The target is a stress-response A/B barrel domain-containing protein from Agaricomycetes.

Target sequence: MSTTSADPAISRFLGFKFKEGTTDEQKANAVKGLFKLYEDLARYVNQGPVGGKSLAQGPSRRFDYMFTVEFKNAAARDAFSASPEHEGGKTRLAPIVEDVLAYDYVKEEYGF

Starting minibinder sequence: QPFRFSPAERRYFRAEIDRAESKGLTYADLLRQFQRRVKNAPSEERRRRAMRRLRRLARFLAELIREGGGSGDDRILLRLFFV

Modelled complex:
Amino acid sequence: MSTTSADPAISRFLGFKFKEGTTDEQKANAVKGLFKLYEDLARYVNQGPVGGKSLAQGPSRRFDYMFTVEFKNAAARDAFSASPEHEGGKTRLAPIVEDVLAYDYVKEEYGF
Amino acid sequence: QPFRFSPAERRYFRAEIDRAESKGLTYADLLRQFQRRVKNAPSEERRRRAMRRLRRLARFLAELIREGGGSGDDRILLRLFFV
Repeated sequence: MSTTSADPAISRFLGFKFKEGTTDEQKANAVKGLFKLYEDLARYVNQGPVGGKSLAQGPSRRFDYMFTVEFKNAAARDAFSASPEHEGGKTRLAPIVEDVLAYDYVKEEYGF
Repeated sequence: QPFRFSPAERRYFRAEIDRAESKGLTYADLLRQFQRRVKNAPSEERRRRAMRRLRRLARFLAELIREGGGSGDDRILLRLFFV
């Protein structure tokens, strides 16, 4: 019988679309800024960001970069979002980001 | 799935939004006010409550933006809250 976690880790999937005309240098700086955000708040984080540039091509491509993250639990994720460092991260990203996808979930184990 | 808010929560957040708009503040500005409430909370219990309210406000505002609310940059700034 498995022990049920009462306070499970929270996984996050992120996608970023940059504004048209954003240079490769600006995109690289944005990714560095995302990593800095998570490094500054690493006390709340189990893993990540892990990811990179989308391999998708053509007119249906929606997001340019994708990352996964894992937080220690829901309280840690909430504290992460409420932190002053997080506001700094938003400020660095907002000028060049056109769209963001962010989904939080609990990893499930499928025995099949 | 749609995020649900009780009638009391809707009244509370609507009042906060109306007050902010009367002062010329954006949804992003209102979020920053709630972040300051977390920073300034006098106890760990009050801090955790403030963090929950902040996240619930962010979700409430995200729904209003989907319905056409807010100002120009609010959409991206609100989505970045979840990053």

Every structure and outcome described here comes from computation, and none from measurement.

## Variant 1: Q35V

The edit is Q35V, and the binder's predicted hold on the target becomes much looser. In the binder's second helix, Q35 only grazes target S81 and E87, and valine is similarly marginal beside A82 and E87. Elsewhere, binder R32 stops packing against target E87, while binder R55 gains a hydrogen bond to target S81. These small shifts do not readily explain so large a loss.

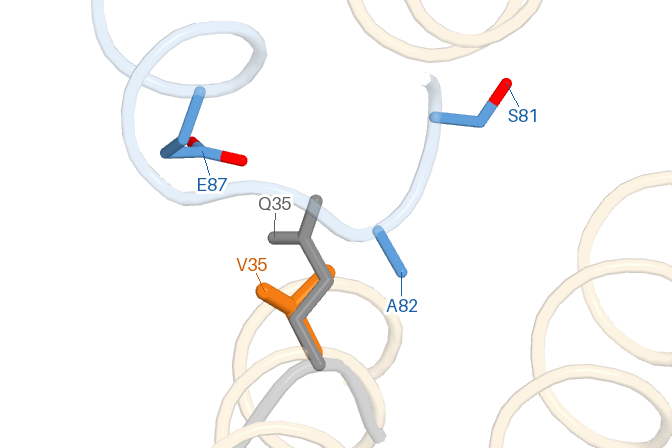
Q35V near target S81, A82 and E87, with the old side chain in gray, the new one in orange and target residues in blue. Dashes in these pictures mark polar contacts in a single prediction; some don't hold up in repeat predictions, and the text doesn't count them.

## Variant 2: F82L

F82L renders the binder far less sticky toward the target in the prediction. F82, in the fourth helix, makes a backbone hydrogen bond to R12 on a target strand, and with leucine the complex has no reliable pose. Leucine has the same backbone groups, so the aromatic ring may matter indirectly, by positioning the end of the chain.

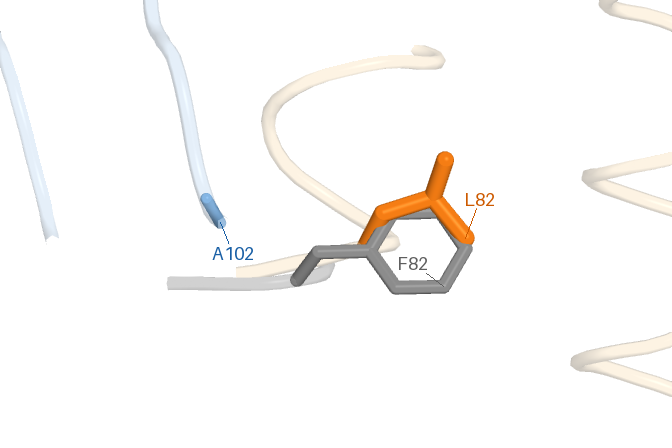
F82L beside target A102.

## Variant 3: V83I

The binder with V83I is predicted to underperform the starting design by a wide margin. The terminal V83 nestles against target L14, F16 and V100, with backbone hydrogen bonds to R12 and Y38. Isoleucine keeps R12 and F16 but trades the other partners for L37 and H86. Binder Q35 gains a hydrogen bond to target E87 as binder R32 loses its packing there. The hydrophobic recess seems too snug to take an extra carbon without displacing the residue.

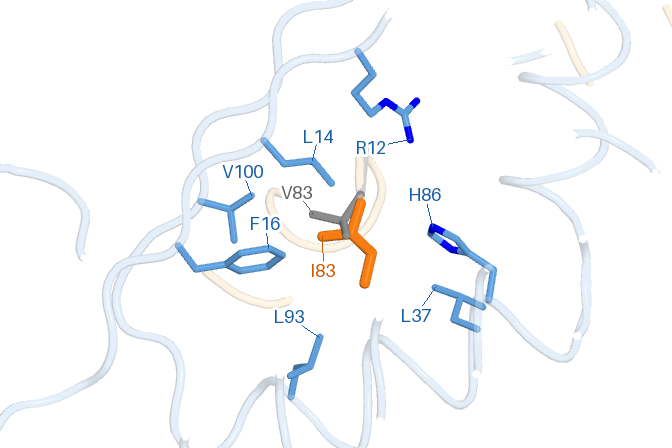
V83I among target R12, L14, F16, L37, H86, L93 and V100.

## Variant 4: L54V

Once L54V is made, the modelled interaction is severely undermined. L54 reaches from the third helix to A82 on a target helix, whereas valine makes no lasting contact. A new hydrogen bond from binder Q35 to the backbone of target S81 does not compensate. Covering a side chain as small as alanine probably takes the reach of leucine.

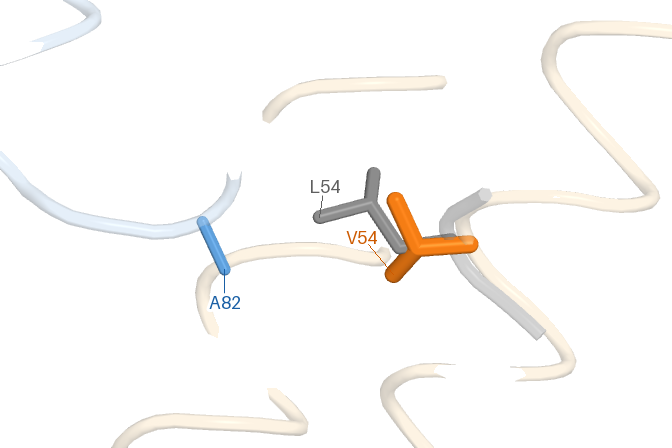
L54V opposite target A82.

## Variant 5: M51W and R55K

With M51W and R55K applied, expected binding is sharply reduced. Both lie in the third helix, where M51 rests on target D78 and A79. R55 forms a salt bridge with target D104 and lies against R77, close to the positive charges of both R77 and R12. The variant yields no dependable pose. Tryptophan may be too bulky, or lysine may miss the salt bridge, but the effects cannot be separated.

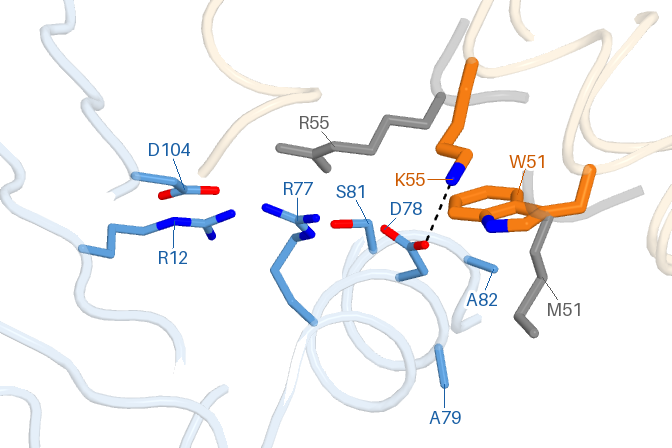
M51W and R55K with target R12, R77, D78, A79, S81, A82 and D104.

## Variant 6: L54F and L80Y

Predicted binding by the L54F and L80Y variant trails that of the starting design badly. L54 covers target A82, while L80, in the fourth helix, sits among target K90, L93, A94 and V100. With aromatic rings in place of these leucines, the binder cannot be placed with confidence. Crowding at either site is a plausible cause.

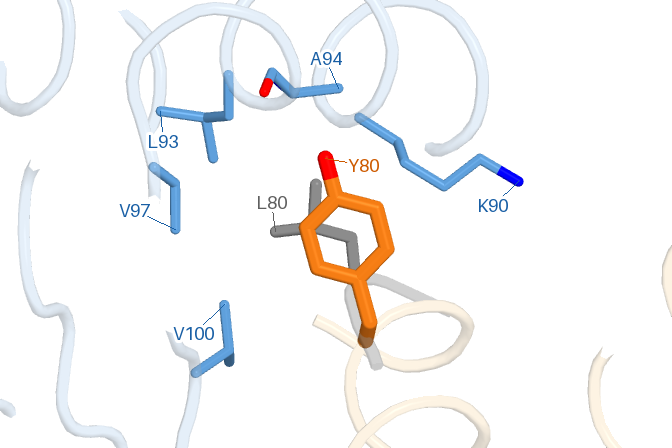
L80Y among target K90, L93, A94, V97 and V100.

## Variant 7: R32H and L80A

The edits are R32H and L80A, and the computed hold on the target is far looser. R32, in the second helix, packs against target E87 and pairs with its charge, which a shorter, mostly neutral histidine would struggle to do. Alanine removes most of the side chain that L80 buries near target L93 and V100. No trustworthy pose emerges, and either edit could be responsible.

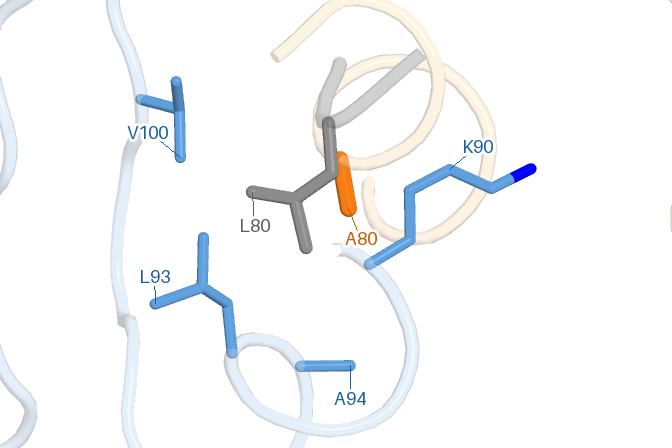
L80A among target K90, L93, A94 and V100.

## Variant 8: Q35K and V38D

Together, Q35K and V38D make the modelled binder much less sticky toward the target. Q35 lies at the fringe of the interface, but V38, a turn further along the second helix, presses on target A82. The variant finds no convincing pose. Aspartate would put a charge against a methyl group, a likely penalty, although the lysine may also contribute.

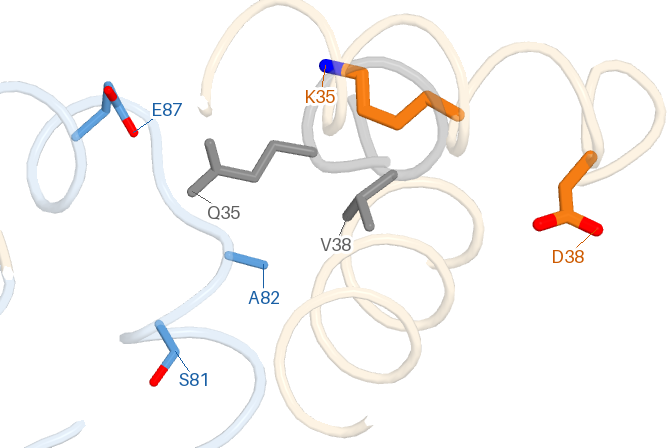
Q35K and V38D near target S81, A82 and E87, with the variant laid onto the earlier design's pose.

## Variant 9: F82M

The binder with F82M is expected to fall far short of the starting design. As with leucine, the pose becomes uncertain, and with it the backbone hydrogen bond to target R12. Neither a branched nor a flexible hydrophobic chain replaces phenylalanine, which suggests that the ring's size or flat shape matters.

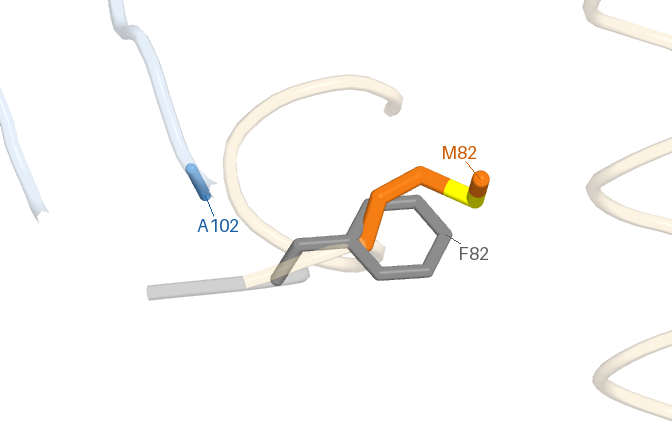
F82M beside target A102.

## Variant 10: N40E

Once N40E is made, the predicted interaction is preserved at about the same level. Neither asparagine nor glutamate at this second-helix position keeps contact with the target, which probably explains why the added charge matters little. The edit is not kept, and the starting design remains the best design so far.

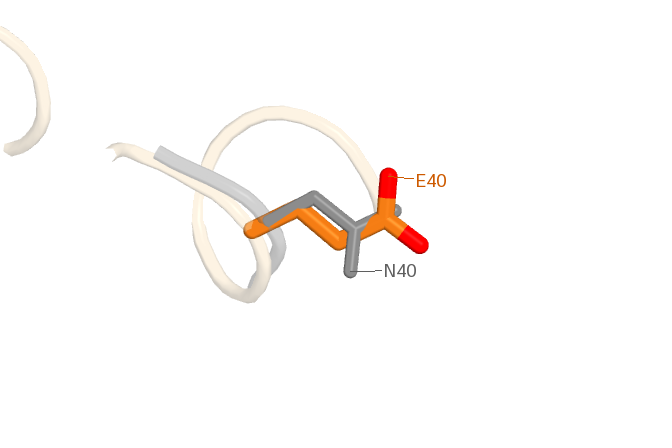
N40E, with no target residue close enough to be drawn.

## Variant 11: Q35V and M51A

With Q35V and M51A applied, predicted binding is enhanced. V35 only brushes target A82. A51 still packs against target D78 but gives up methionine's contact with A79, and binder R59 comes near the like charge of target R77. The contacts offer no obvious gain, though a smaller residue at 51 may let the helix settle more comfortably. Since Q35V alone does badly, M51A appears to make the difference, at least alongside V35. Both edits are carried forward.

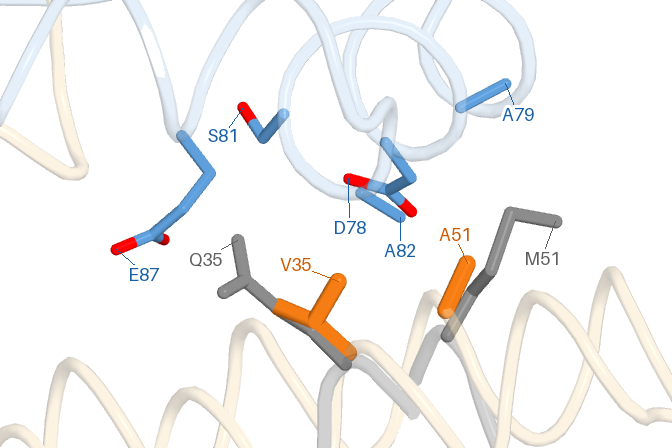
M51A and Q35V with target D78, A79, S81, A82 and E87.

## Variant 12: R55H

Computed binding by the R55H variant surpasses that of the best design so far. Arginine here bridges to target D104 but also brings positive charge close to target R12 and R77. Histidine gives up the bridge, hydrogen-bonds to R77 and packs against R77 and D78. Relief of repulsion is a reasonable explanation.

Elsewhere, binder R79 gains a hydrogen bond to the backbone of target V100. Binder R32 loses its salt bridge with target E87, and binder V83 loses its contacts with target R12 and L14. R55H is kept.

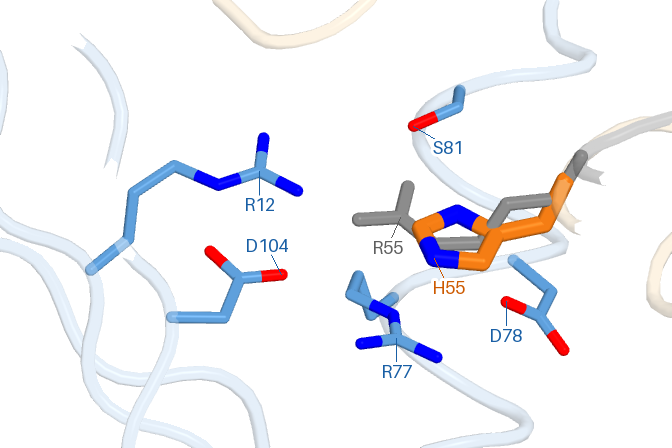
R55H with target R12, R77, D78, S81 and D104.

## Variant 13: L80V

The edit is L80V, and the predicted hold is much looser than in the best design so far. Of leucine's partners on the target, K90, L93, A94 and V100, valine retains only K90. Neighboring contacts rearrange too: binder R75 loses its salt bridge with target D99, and binder R79 its bond to the V100 backbone, while binder I76, F81 and V83 pick up other contacts. Leucine seems to fill a hollow that anchors the whole fourth helix.

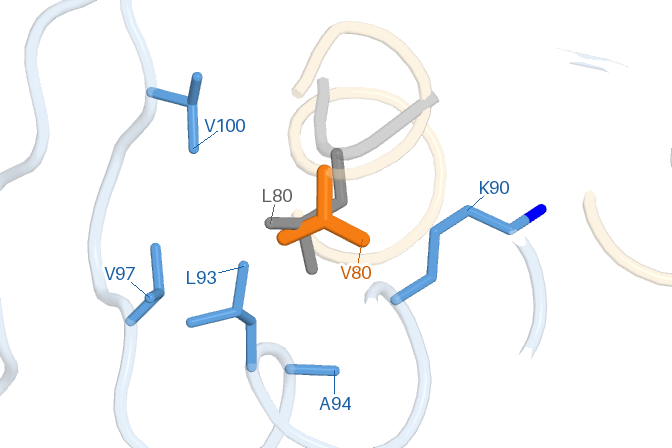
L80V among target K90, L93, A94, V97 and V100.

## Variant 14: K39E and F81S

K39E and F81S leave the binder far less sticky toward the target in the model. K39, in the second helix, has no persistent target contact. F81, in the fourth, lies against target S81 and makes a backbone hydrogen bond to target H86. The variant has no well-defined pose. Loss of the ring is the likelier cause, but the charge reversal at 39 cannot be excluded.

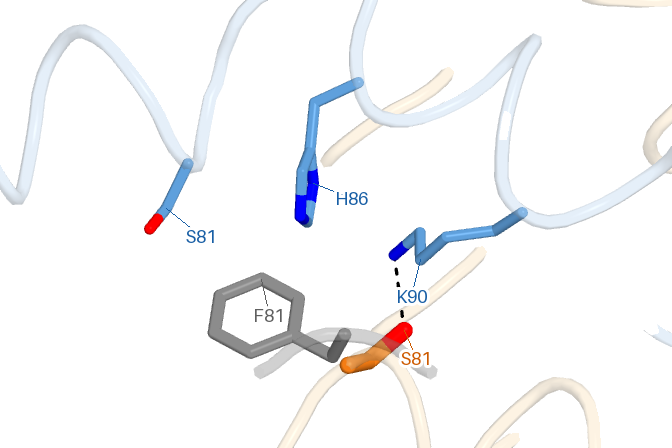
F81S with target S81, H86 and K90.

## Variant 15: R79W

The binder with R79W is predicted to roughly match the best design so far. R79, in the fourth helix, forms a salt bridge with target D99 and a hydrogen bond to the V100 backbone. Tryptophan instead hydrogen-bonds to D99 and packs on V100, while binder H55 loses its packing with target D78. The exchange looks even, suggesting that this position does not need a charge. The edit is not kept.

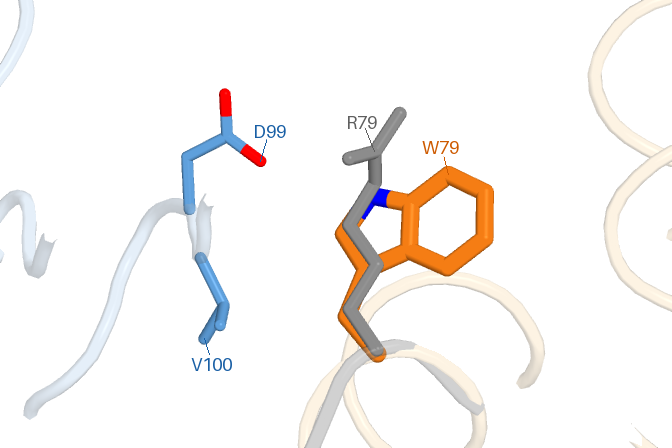
R79W beside target D99 and V100.

## Variant 16: D73E and F82L

Once D73E and F82L are made, the computed interaction is greatly undermined. D73 lies in a binder loop without steady contact with the target, whereas F82 supplies the backbone bond to target R12. No credible pose results. F82L alone has the same effect on the starting design, so it is probably the cause here as well.

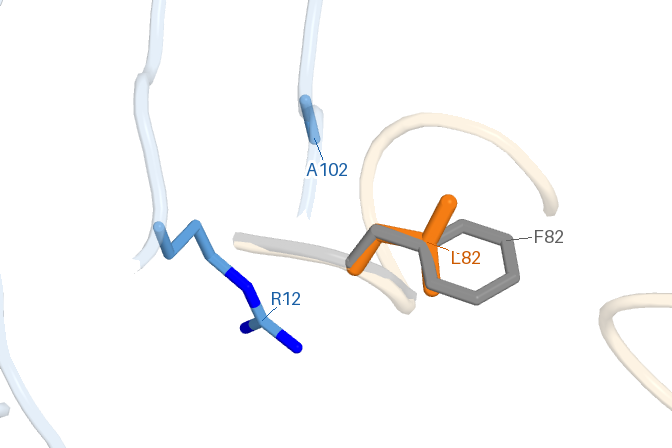
F82L with target R12 and A102.

## Variant 17: R52H and R79A

With R52H and R79A applied, binding is expected to be enhanced over the best design so far. Position 52, in the third helix, only skims target D78 as either arginine or histidine. Binder A79 exchanges the salt bridge to target D99 and the backbone hydrogen bond for simple packing on V100, and binder I76 no longer rests on D99. Shedding long, charged side chains may reduce the cost of ordering and desolvating them, but neither edit can be credited alone. Both are kept.

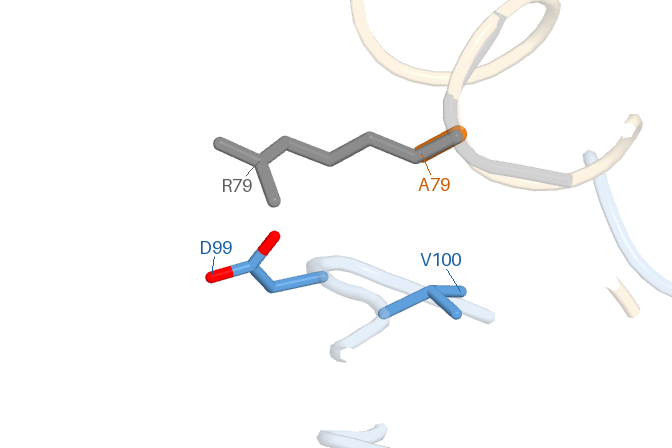
R79A beside target D99 and V100.

## The final design

Variant 17 is the overall best, carrying Q35V, M51A, R52H, R55H and R79A. Its interface is modelled with confidence, and its predicted binding is far better than that of the starting design.

Final sequence: QPFRFSPAERRYFRAEIDRAESKGLTYADLLRQFVRRVKNAPSEERRRRAAHRLHRLARFLAELIREGGGSGDDRILLALFFV

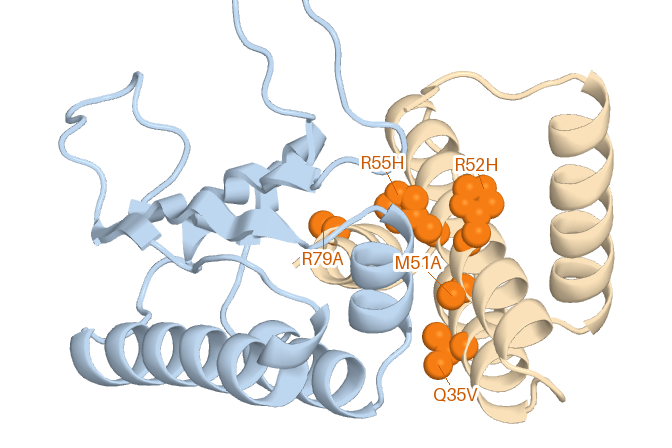
The whole final complex, with the target in pale blue, the binder in pale orange and side chains that differ from the start as orange spheres.

## What the predictions favor

The predictions favor a closely fitted hydrophobic end to the binder. They prefer leucine at 80, against target K90, L93, A94 and V100, and valine at 83, against target F16 and V100. Between these, the phenylalanines at 81 and 82 make backbone hydrogen bonds to target H86 and R12, with firmer evidence for needing the ring at 82. Nearby, binder I76 covers target V97, and binder R75 pairs with target D99. Position 79 can do without a charge.

Along the target helix from A75 to A82, the favored arrangement has binder V38 and L54 over target A82, a small residue at 51 against D78, and histidine rather than arginine at 55 beside R77. Binder R48 adds packing on target A75.

The edits to avoid are shortening L54 or L80, enlarging V83, replacing F82 with an aliphatic residue, and making Q35V without M51A. Bulky rings at 51, 54 or 80, a charge at 38 and serine at 81 are also suspect, though each appears only in a paired edit. Overall, the predictions reward exact hydrophobic fit and tolerate the loss of several salt bridges.